# Mutating a nanobody against a Tachylectin 2 domain-containing protein

Our target was a Tachylectin 2 domain-containing protein from *Kitasatospora aureofaciens*, possibly just one domain of it.

Target sequence: MRGARDRGRVALYTGAGDGWTQVRGATDRVFTSRTTLYATDLTTGDIEQYDRGRGTWTRIGGPGATFAATDDHLYGVSPDHSGVFEYTGANGAWTEIGGPVAP

Starting nanobody, numbered sequentially along the chain: QVQLVESGGGLVRTGGSLRLSCAASGSFSGAYLIKWYRQAPGLQREWIATINRYGNIKYASSVEGRFTGSRENEETVYLYLNNLEPEDTAVYYCEVHFSNSFQWYWGQGTQVTVSS

Backbone model:
Amino acid sequence: MRGARDRGRVALYTGAGDGWTQVRGATDRVFTSRTTLYATDLTTGDIEQYDRGRGTWTRIGGPGATFAATDDHLYGVSPDHSGVFEYTGANGAWTEIGGPVAP
Amino acid sequence: QVQLVESGGGLVRTGGSLRLSCAASGSFSGAYLIKWYRQAPGLQREWIATINRYGNIKYASSVEGRFTGSRENEETVYLYLNNLEPEDTAVYYCEVHFSNSFQWYWGQGTQVTVSS
Repeated sequence: MRGARDRGRVALYTGAGDGWTQVRGATDRVFTSRTTLYATDLTTGDIEQYDRGRGTWTRIGGPGATFAATDDHLYGVSPDHSGVFEYTGANGAWTEIGGPVAP
Repeated sequence: QVQLVESGGGLVRTGGSLRLSCAASGSFSGAYLIKWYRQAPGLQREWIATINRYGNIKYASSVEGRFTGSRENEETVYLYLNNLEPEDTAVYYCEVHFSNSFQWYWGQGTQVTVSS
């Protein structure tokens, strides 16, 4: 099921009826917060954030073991499971908030 | 702080080959992914290849079959560029991601110029 080009699209709900606008291809996973979208790139593995003002995506980190978004925050587990991190909201910077987790 | 140094670029004719090197100031021990990018004048940086922690390599479709990545030791990673075309002219960069964070590091790049 993880064919690179067949299922890699992300759409943003327009807020009306059945309206959706495609905002990205080449996506592995998508995560939604109250005000923004995050996605992992199918090709590079990077975690990226949608910039609605520009209609573009900005890299905010390298690959992780997993990510989760709440309404206000993005969290990630490092690839080796040695730490849990919260995205600071700016400049690709992450703050470690917890230690090792089970795979 | 990790510093990366790319080398091995140069001028080569169409159809020629080059070997690029990426050396880390410490080592690639603990590297989760090592990536190659290139940037042609006036264009955005283009992803070319990723070497994962298991040694498996993915390539961009534009270079697959012509470029081969290799991790030959803990200090150096290679990218073999074969059957080069003028469209391959760019500055080539390596980038590393370590397994215990989300930070990335890259070098200053090495220039590859392919003449027709």

Every structure and binding outcome that follows was predicted by computer, not measured.

## L33→Y / N52→S / H97→D

We began with L33→Y / N52→S / H97→D, which left predicted affinity about unchanged. In CDR1, Y33 rested on the target's P63 as leucine had, while position 52 in CDR2 made no steady contact either way. In CDR3, D97 kept the histidine's contact with P63 and added a salt bridge to the target's R59, though near the like-charged D46. The binder's S99 lost a hydrogen bond to the target's D80. Gains and losses may have cancelled, and the starting design stayed.

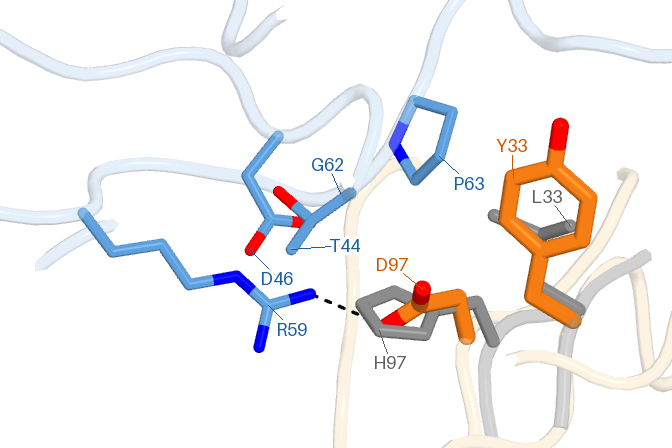
H97→D and L33→Y near the target's T44, D46, R59 and P63, with old side chains gray, new ones orange and target residues blue. In every panel, a dashed line is a polar contact in that particular model; the text follows the consensus of the predictions, so the two can differ.

## K35→G / S99→D / F102→Y

With K35→G / S99→D / F102→Y, the modelled interaction got far weaker, and the nanobody could not be placed reliably. Consider what had been there. K35 in CDR1 had formed a salt bridge with the target's D46 and a hydrogen bond to its T44 backbone. In CDR3, S99 had touched the target's D80, which an aspartate might repel, and F102 had nestled among the target's P63, F67, V77, F85 and W94. Any of the three could have been responsible, and none was kept.

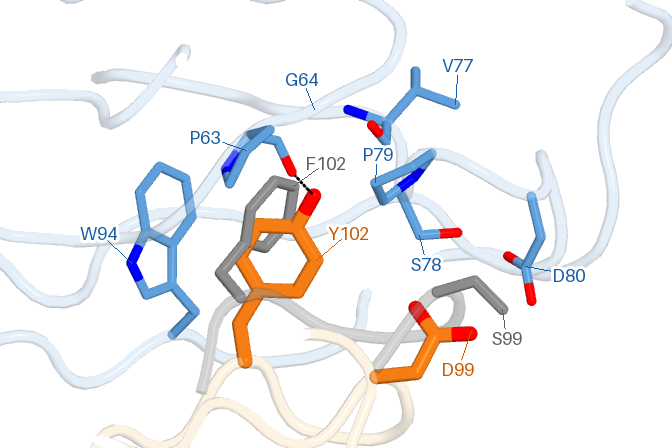
F102→Y and S99→D beside the target's P63, V77, D80 and W94.

## R53→S / H97→D / S99→A

The combination R53→S / H97→D / S99→A was predicted to improve binding. D97 again paired with the target's R59. A99 gave up the serine's side-chain hydrogen bond to the target's D80 but kept the backbone bond and the packing. Position 53 in CDR2 had no steady partner before or after. The salt bridge was a plausible contributor, though no mutation was isolated. This became the best design so far.

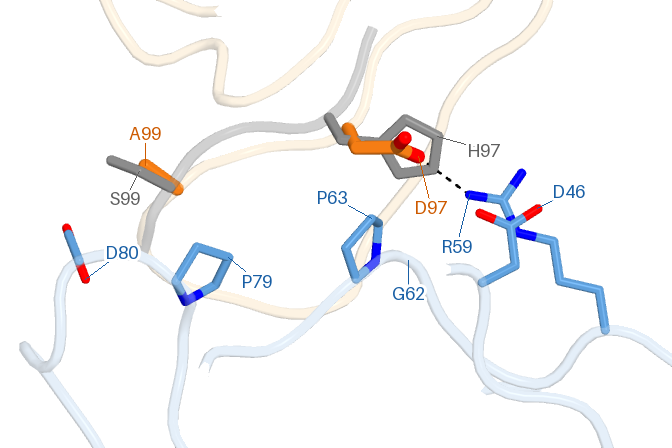
H97→D and S99→A with the target's D46, R59, P63 and D80.

## L33→Y

On that new background, L33→Y alone was predicted to be harmful and was dropped. Both side chains lay against the target's P63, so the contacts offered no explanation. Perhaps the ring was too bulky, a cost that could have masked a gain in our first design.

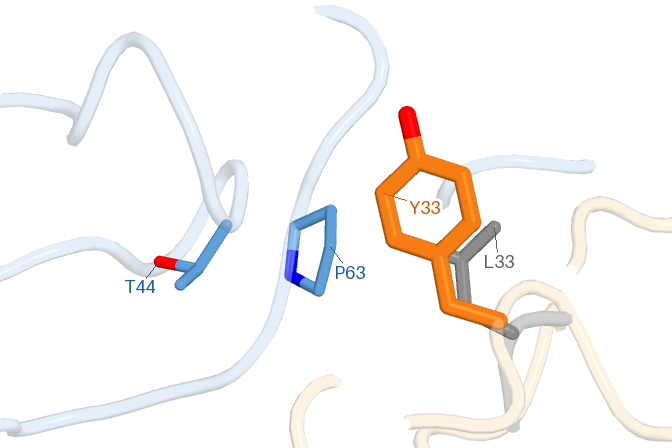
L33→Y next to the target's T44 and P63.

## I57→T / Q103→K

Predicted affinity was higher with I57→T / Q103→K. Position 57 in CDR2 had no steady contact in either form. In CDR3, Q103 had by now only grazed the target's G92, and lysine found no lasting partner. The binder's L33 even eased off the target's P63. The contacts did not explain the gain, but both mutations joined the best design so far.

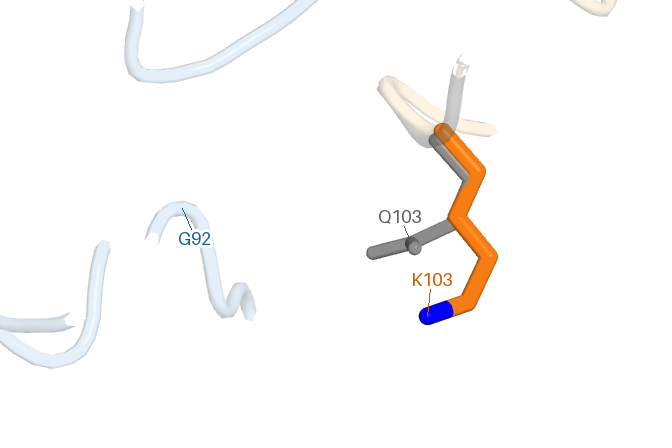
Q103→K near the target's G92.

## Y32→H / F98→Y / A99→M

Next came Y32→H / F98→Y / A99→M, predicted to bind far more weakly. Yet the partners were unchanged: the target's P63 and P79 for position 32 in CDR1, a faint touch of P79 for 98, and D80 for 99. Histidine may have covered the prolines less well, or methionine may have crowded D80's loop. All three were discarded.

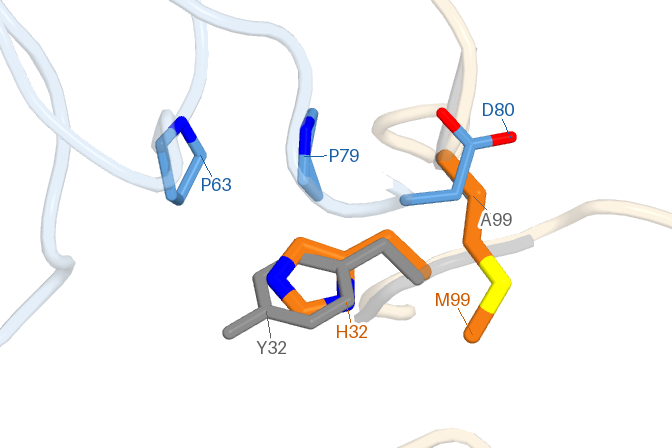
A99→M and Y32→H alongside the target's P63, P79 and D80.

## K35→Q / F102→M

K35→Q / F102→M was predicted to be very harmful, and no dependable binding position emerged. Glutamine lacks the charge that had paired with the target's D46. Methionine is hydrophobic, but has no flat ring to set against the target's F67, F85 and W94. Either loss might have sufficed, and we kept neither mutation.

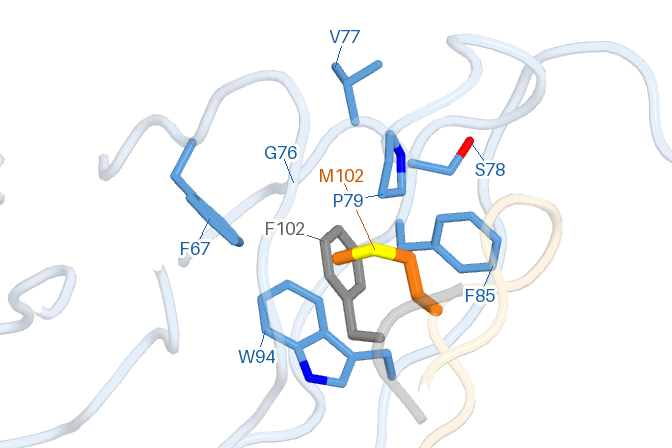
F102→M among the target's F67, V77, F85 and W94.

## L33→S / K35→L / E95→W

Predicted affinity fell sharply for L33→S / K35→L / E95→W, again without a trustworthy complex. L33 had only brushed the target's T44 and P63. However, K35 and CDR3's E95 had formed salt bridges with the target's D46 and R59, respectively. Hydrophobic replacements probably left those charges poorly matched, and the design was set aside.

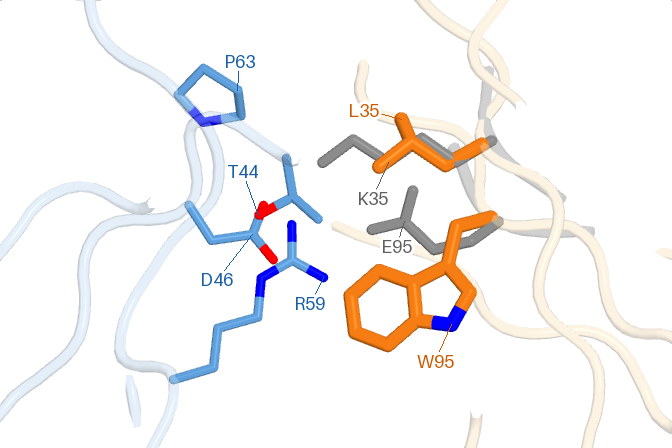
K35→L and E95→W, laid onto the earlier design's pose, by the target's T44, D46 and R59.

## K35→S

What about K35→S alone? It was predicted to impair binding severely, leaving the nanobody's placement uncertain. Serine is short and neutral, so it presumably could not replace the bonds to the target's D46 and T44. This suggested that losing lysine could account for the earlier glycine, glutamine and leucine results too. K35 stayed.

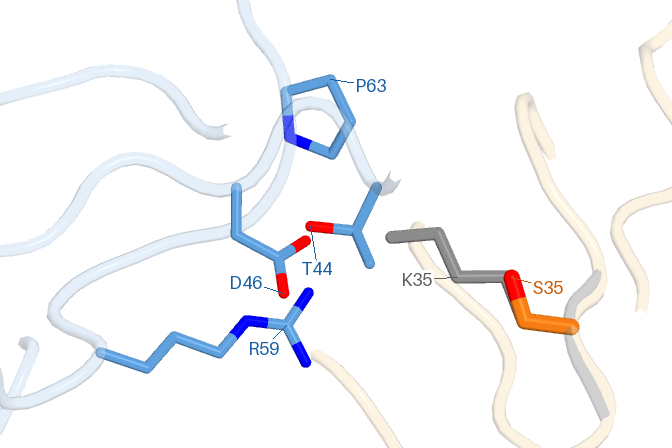
K35→S, overlaid on the earlier design's pose, with the target's T44, D46 and R59.

## A99→L / N100→D

The CDR3 pair A99→L / N100→D made the modelled interaction much weaker, with no convincing docked arrangement. A99 had sat against the target's D80, while N100 had skimmed its S78, D80, S82 and F85. Leucine added bulk and aspartate brought a negative charge near D80. Either could have hurt, and neither went forward.

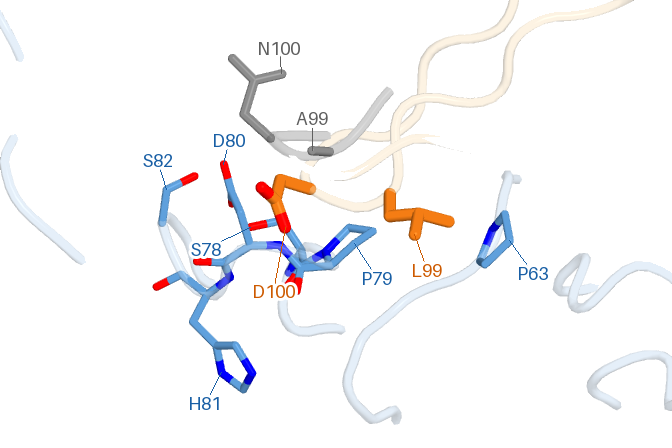
A99→L and N100→D, placed on the earlier design's pose, near the target's S78, D80 and S82.

## Y32→Q / F102→Y

For Y32→Q / F102→Y, predicted affinity was far lower and the binding position unresolved. Glutamine removed the ring that had lain on the target's P63 and P79. Tyrosine added a hydroxyl where phenylalanine had occupied a largely hydrophobic pocket, perhaps with no room for it. The effects could not be separated, and both mutations were dropped.

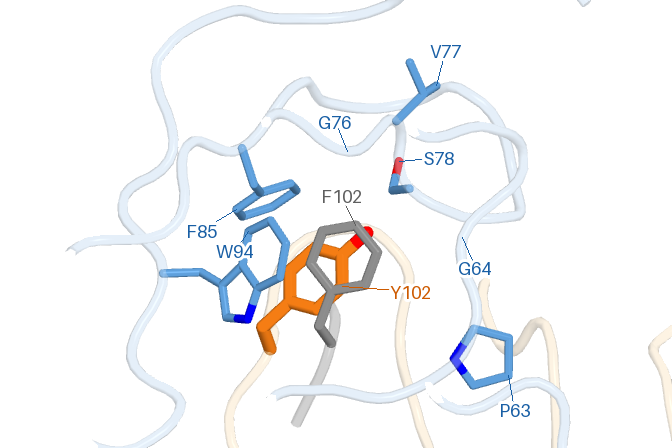
F102→Y amid the target's P63, V77, F85 and W94.

## Y32→L

The single mutation Y32→L was predicted to bind more weakly. Leucine still reached the target's P63 and P79, but aromatic faces stack well on proline, and tyrosine's broad ring probably covered them better. Y32 remained.

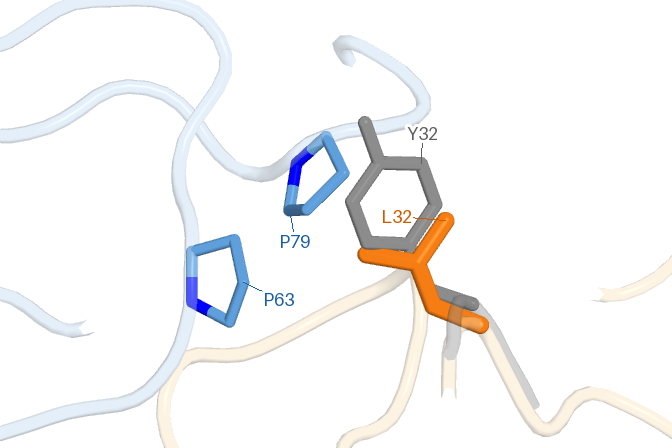
Y32→L against the target's P63 and P79.

## A99→Y

A99→Y was predicted to be strongly harmful, and the model no longer settled on a pose. Alanine had fitted against the target's D80, backbone bonded to backbone. Together with the methionine and leucine designs, this suggested little room for a large side chain, so alanine stayed.

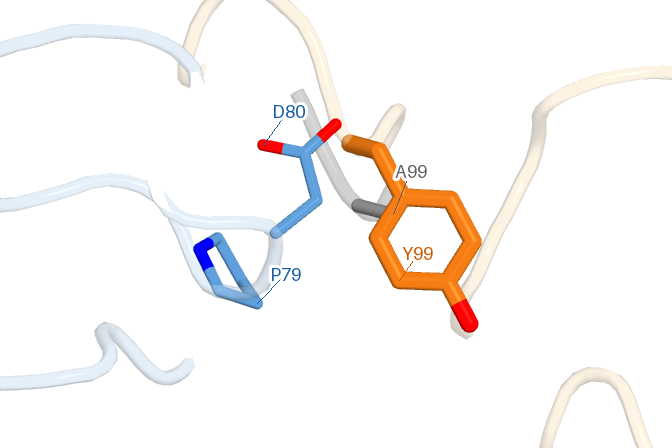
A99→Y beside the target's P79 and D80.

## W104→F

With W104→F in CDR3, the modelled interaction weakened greatly. Phenylalanine touched the same strand residues of the target, R59, I60 and G61. The binder even gained contacts, from L33, Y37 and S101 to the target's P63, D46 and F85, respectively. More contacts, then, need not mean higher predicted affinity. Tryptophan's larger ring probably covered the strand better, and it was retained.

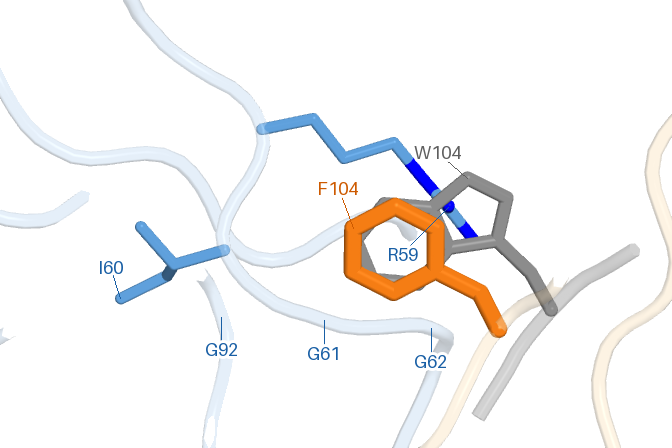
W104→F over the target's R59, I60 and G61.

## F98→L

F98→L in CDR3 was predicted to be helpful. Both side chains made only glancing contact with the target's P79, but the binder's S101 now packed against the target's F85. Leucine may have let CDR3 settle more favorably, although W104→F had gained that same contact, so it was hardly a full explanation. We had a new best design so far.

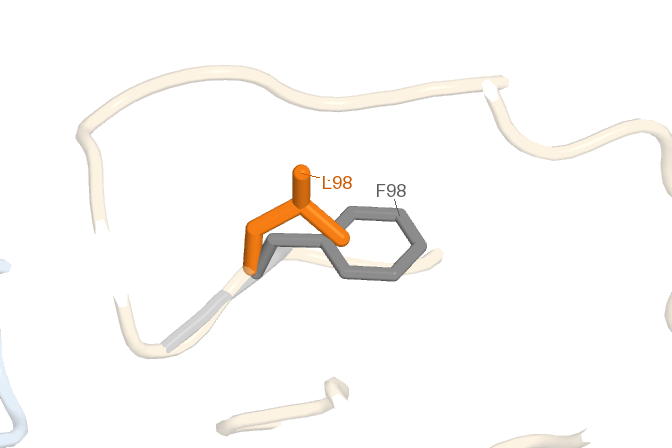
F98→L, with no target residue close enough to be drawn.

## Y32→L / F102→Q

Y32→L / F102→Q was predicted to bind much more weakly, with no reliable complex. F102 had filled its pocket and made a backbone hydrogen bond to the target's G62. Leucine at 32 had earlier cost less on its own and still reached the target's prolines, so suspicion fell on putting polar glutamine in that pocket. Neither mutation was adopted.

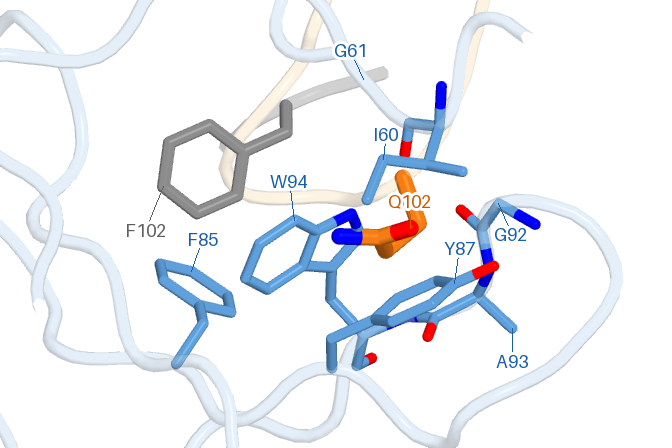
F102→Q, superimposed on the earlier design's pose, near the target's I60, G61, F85 and W94.

## N52→D / D97→T / W104→F

N52→D / D97→T / W104→F was predicted to impair binding greatly. Position 52 still had no steady contact. T97 stayed on the target's P63 but lost the salt bridge to R59, and F104 no longer reached the target's I60. The binder's K58 also lost its hydrogen bond to the target's T43 backbone, and F102 its contact with G61. W104→F had been costly alone, so the other mutations could not be judged. None was kept.

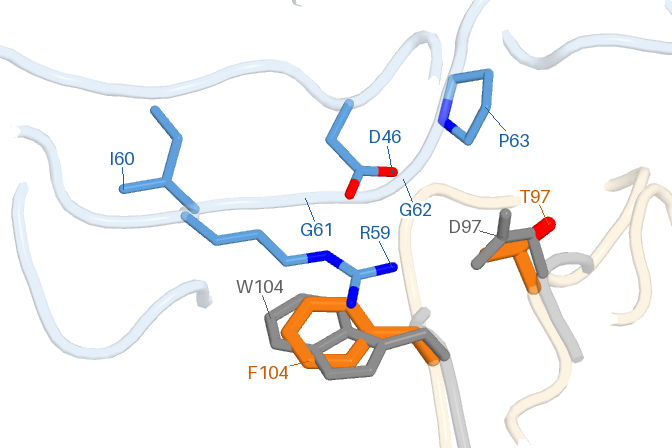
W104→F and D97→T with the target's D46, R59, I60, G61 and P63.

## The best design and what the predictions favored

The best design overall carried R53→S / I57→T / H97→D / F98→L / S99→A / Q103→K. It was predicted to bind far more tightly than the start, with a confidently modelled interface.

Final sequence: QVQLVESGGGLVRTGGSLRLSCAASGSFSGAYLIKWYRQAPGLQREWIATINSYGNTKYASSVEGRFTGSRENEETVYLYLNNLEPEDTAVYYCEVDLANSFKWYWGQGTQVTVSS

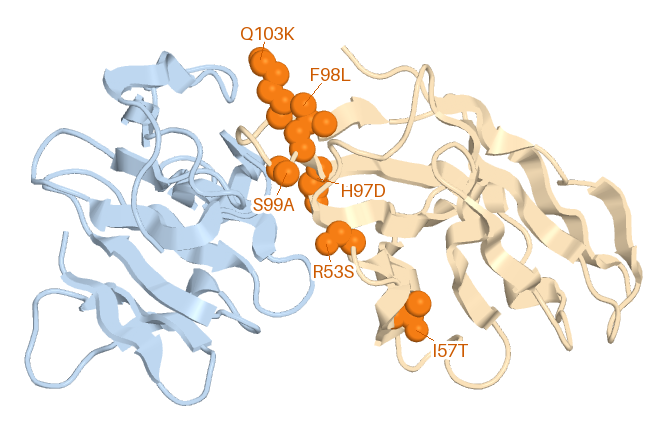
The whole final complex, with the target pale blue, the binder pale orange and side chains that differ from the start as orange spheres.

So what did this target want? The predictions favored three aromatic residues on the binder: F102 in the pocket lined by the target's F67, V77, F85 and W94, W104 across its R59 to G61 strand, and Y32 on its P63 and P79. The case for F102 rested on its extensive packing and on combined mutations only.

They also favored matched charges, with the binder's K35 facing the target's D46, and acidic E95 and D97 facing its R59, though neither acid was tested alone. Binder position 99 suited a small residue, bonded through its backbone to the target's D80, and leucine was preferred to phenylalanine at 98. The binder's W47 and K58, never mutated, held the target's loop at T43 and T44.

The changes to avoid, by these predictions, were losing the lysine at binder position 35, adding bulk at 33 or 99, shrinking the rings at 32 or 104, and replacing the phenylalanine at 102.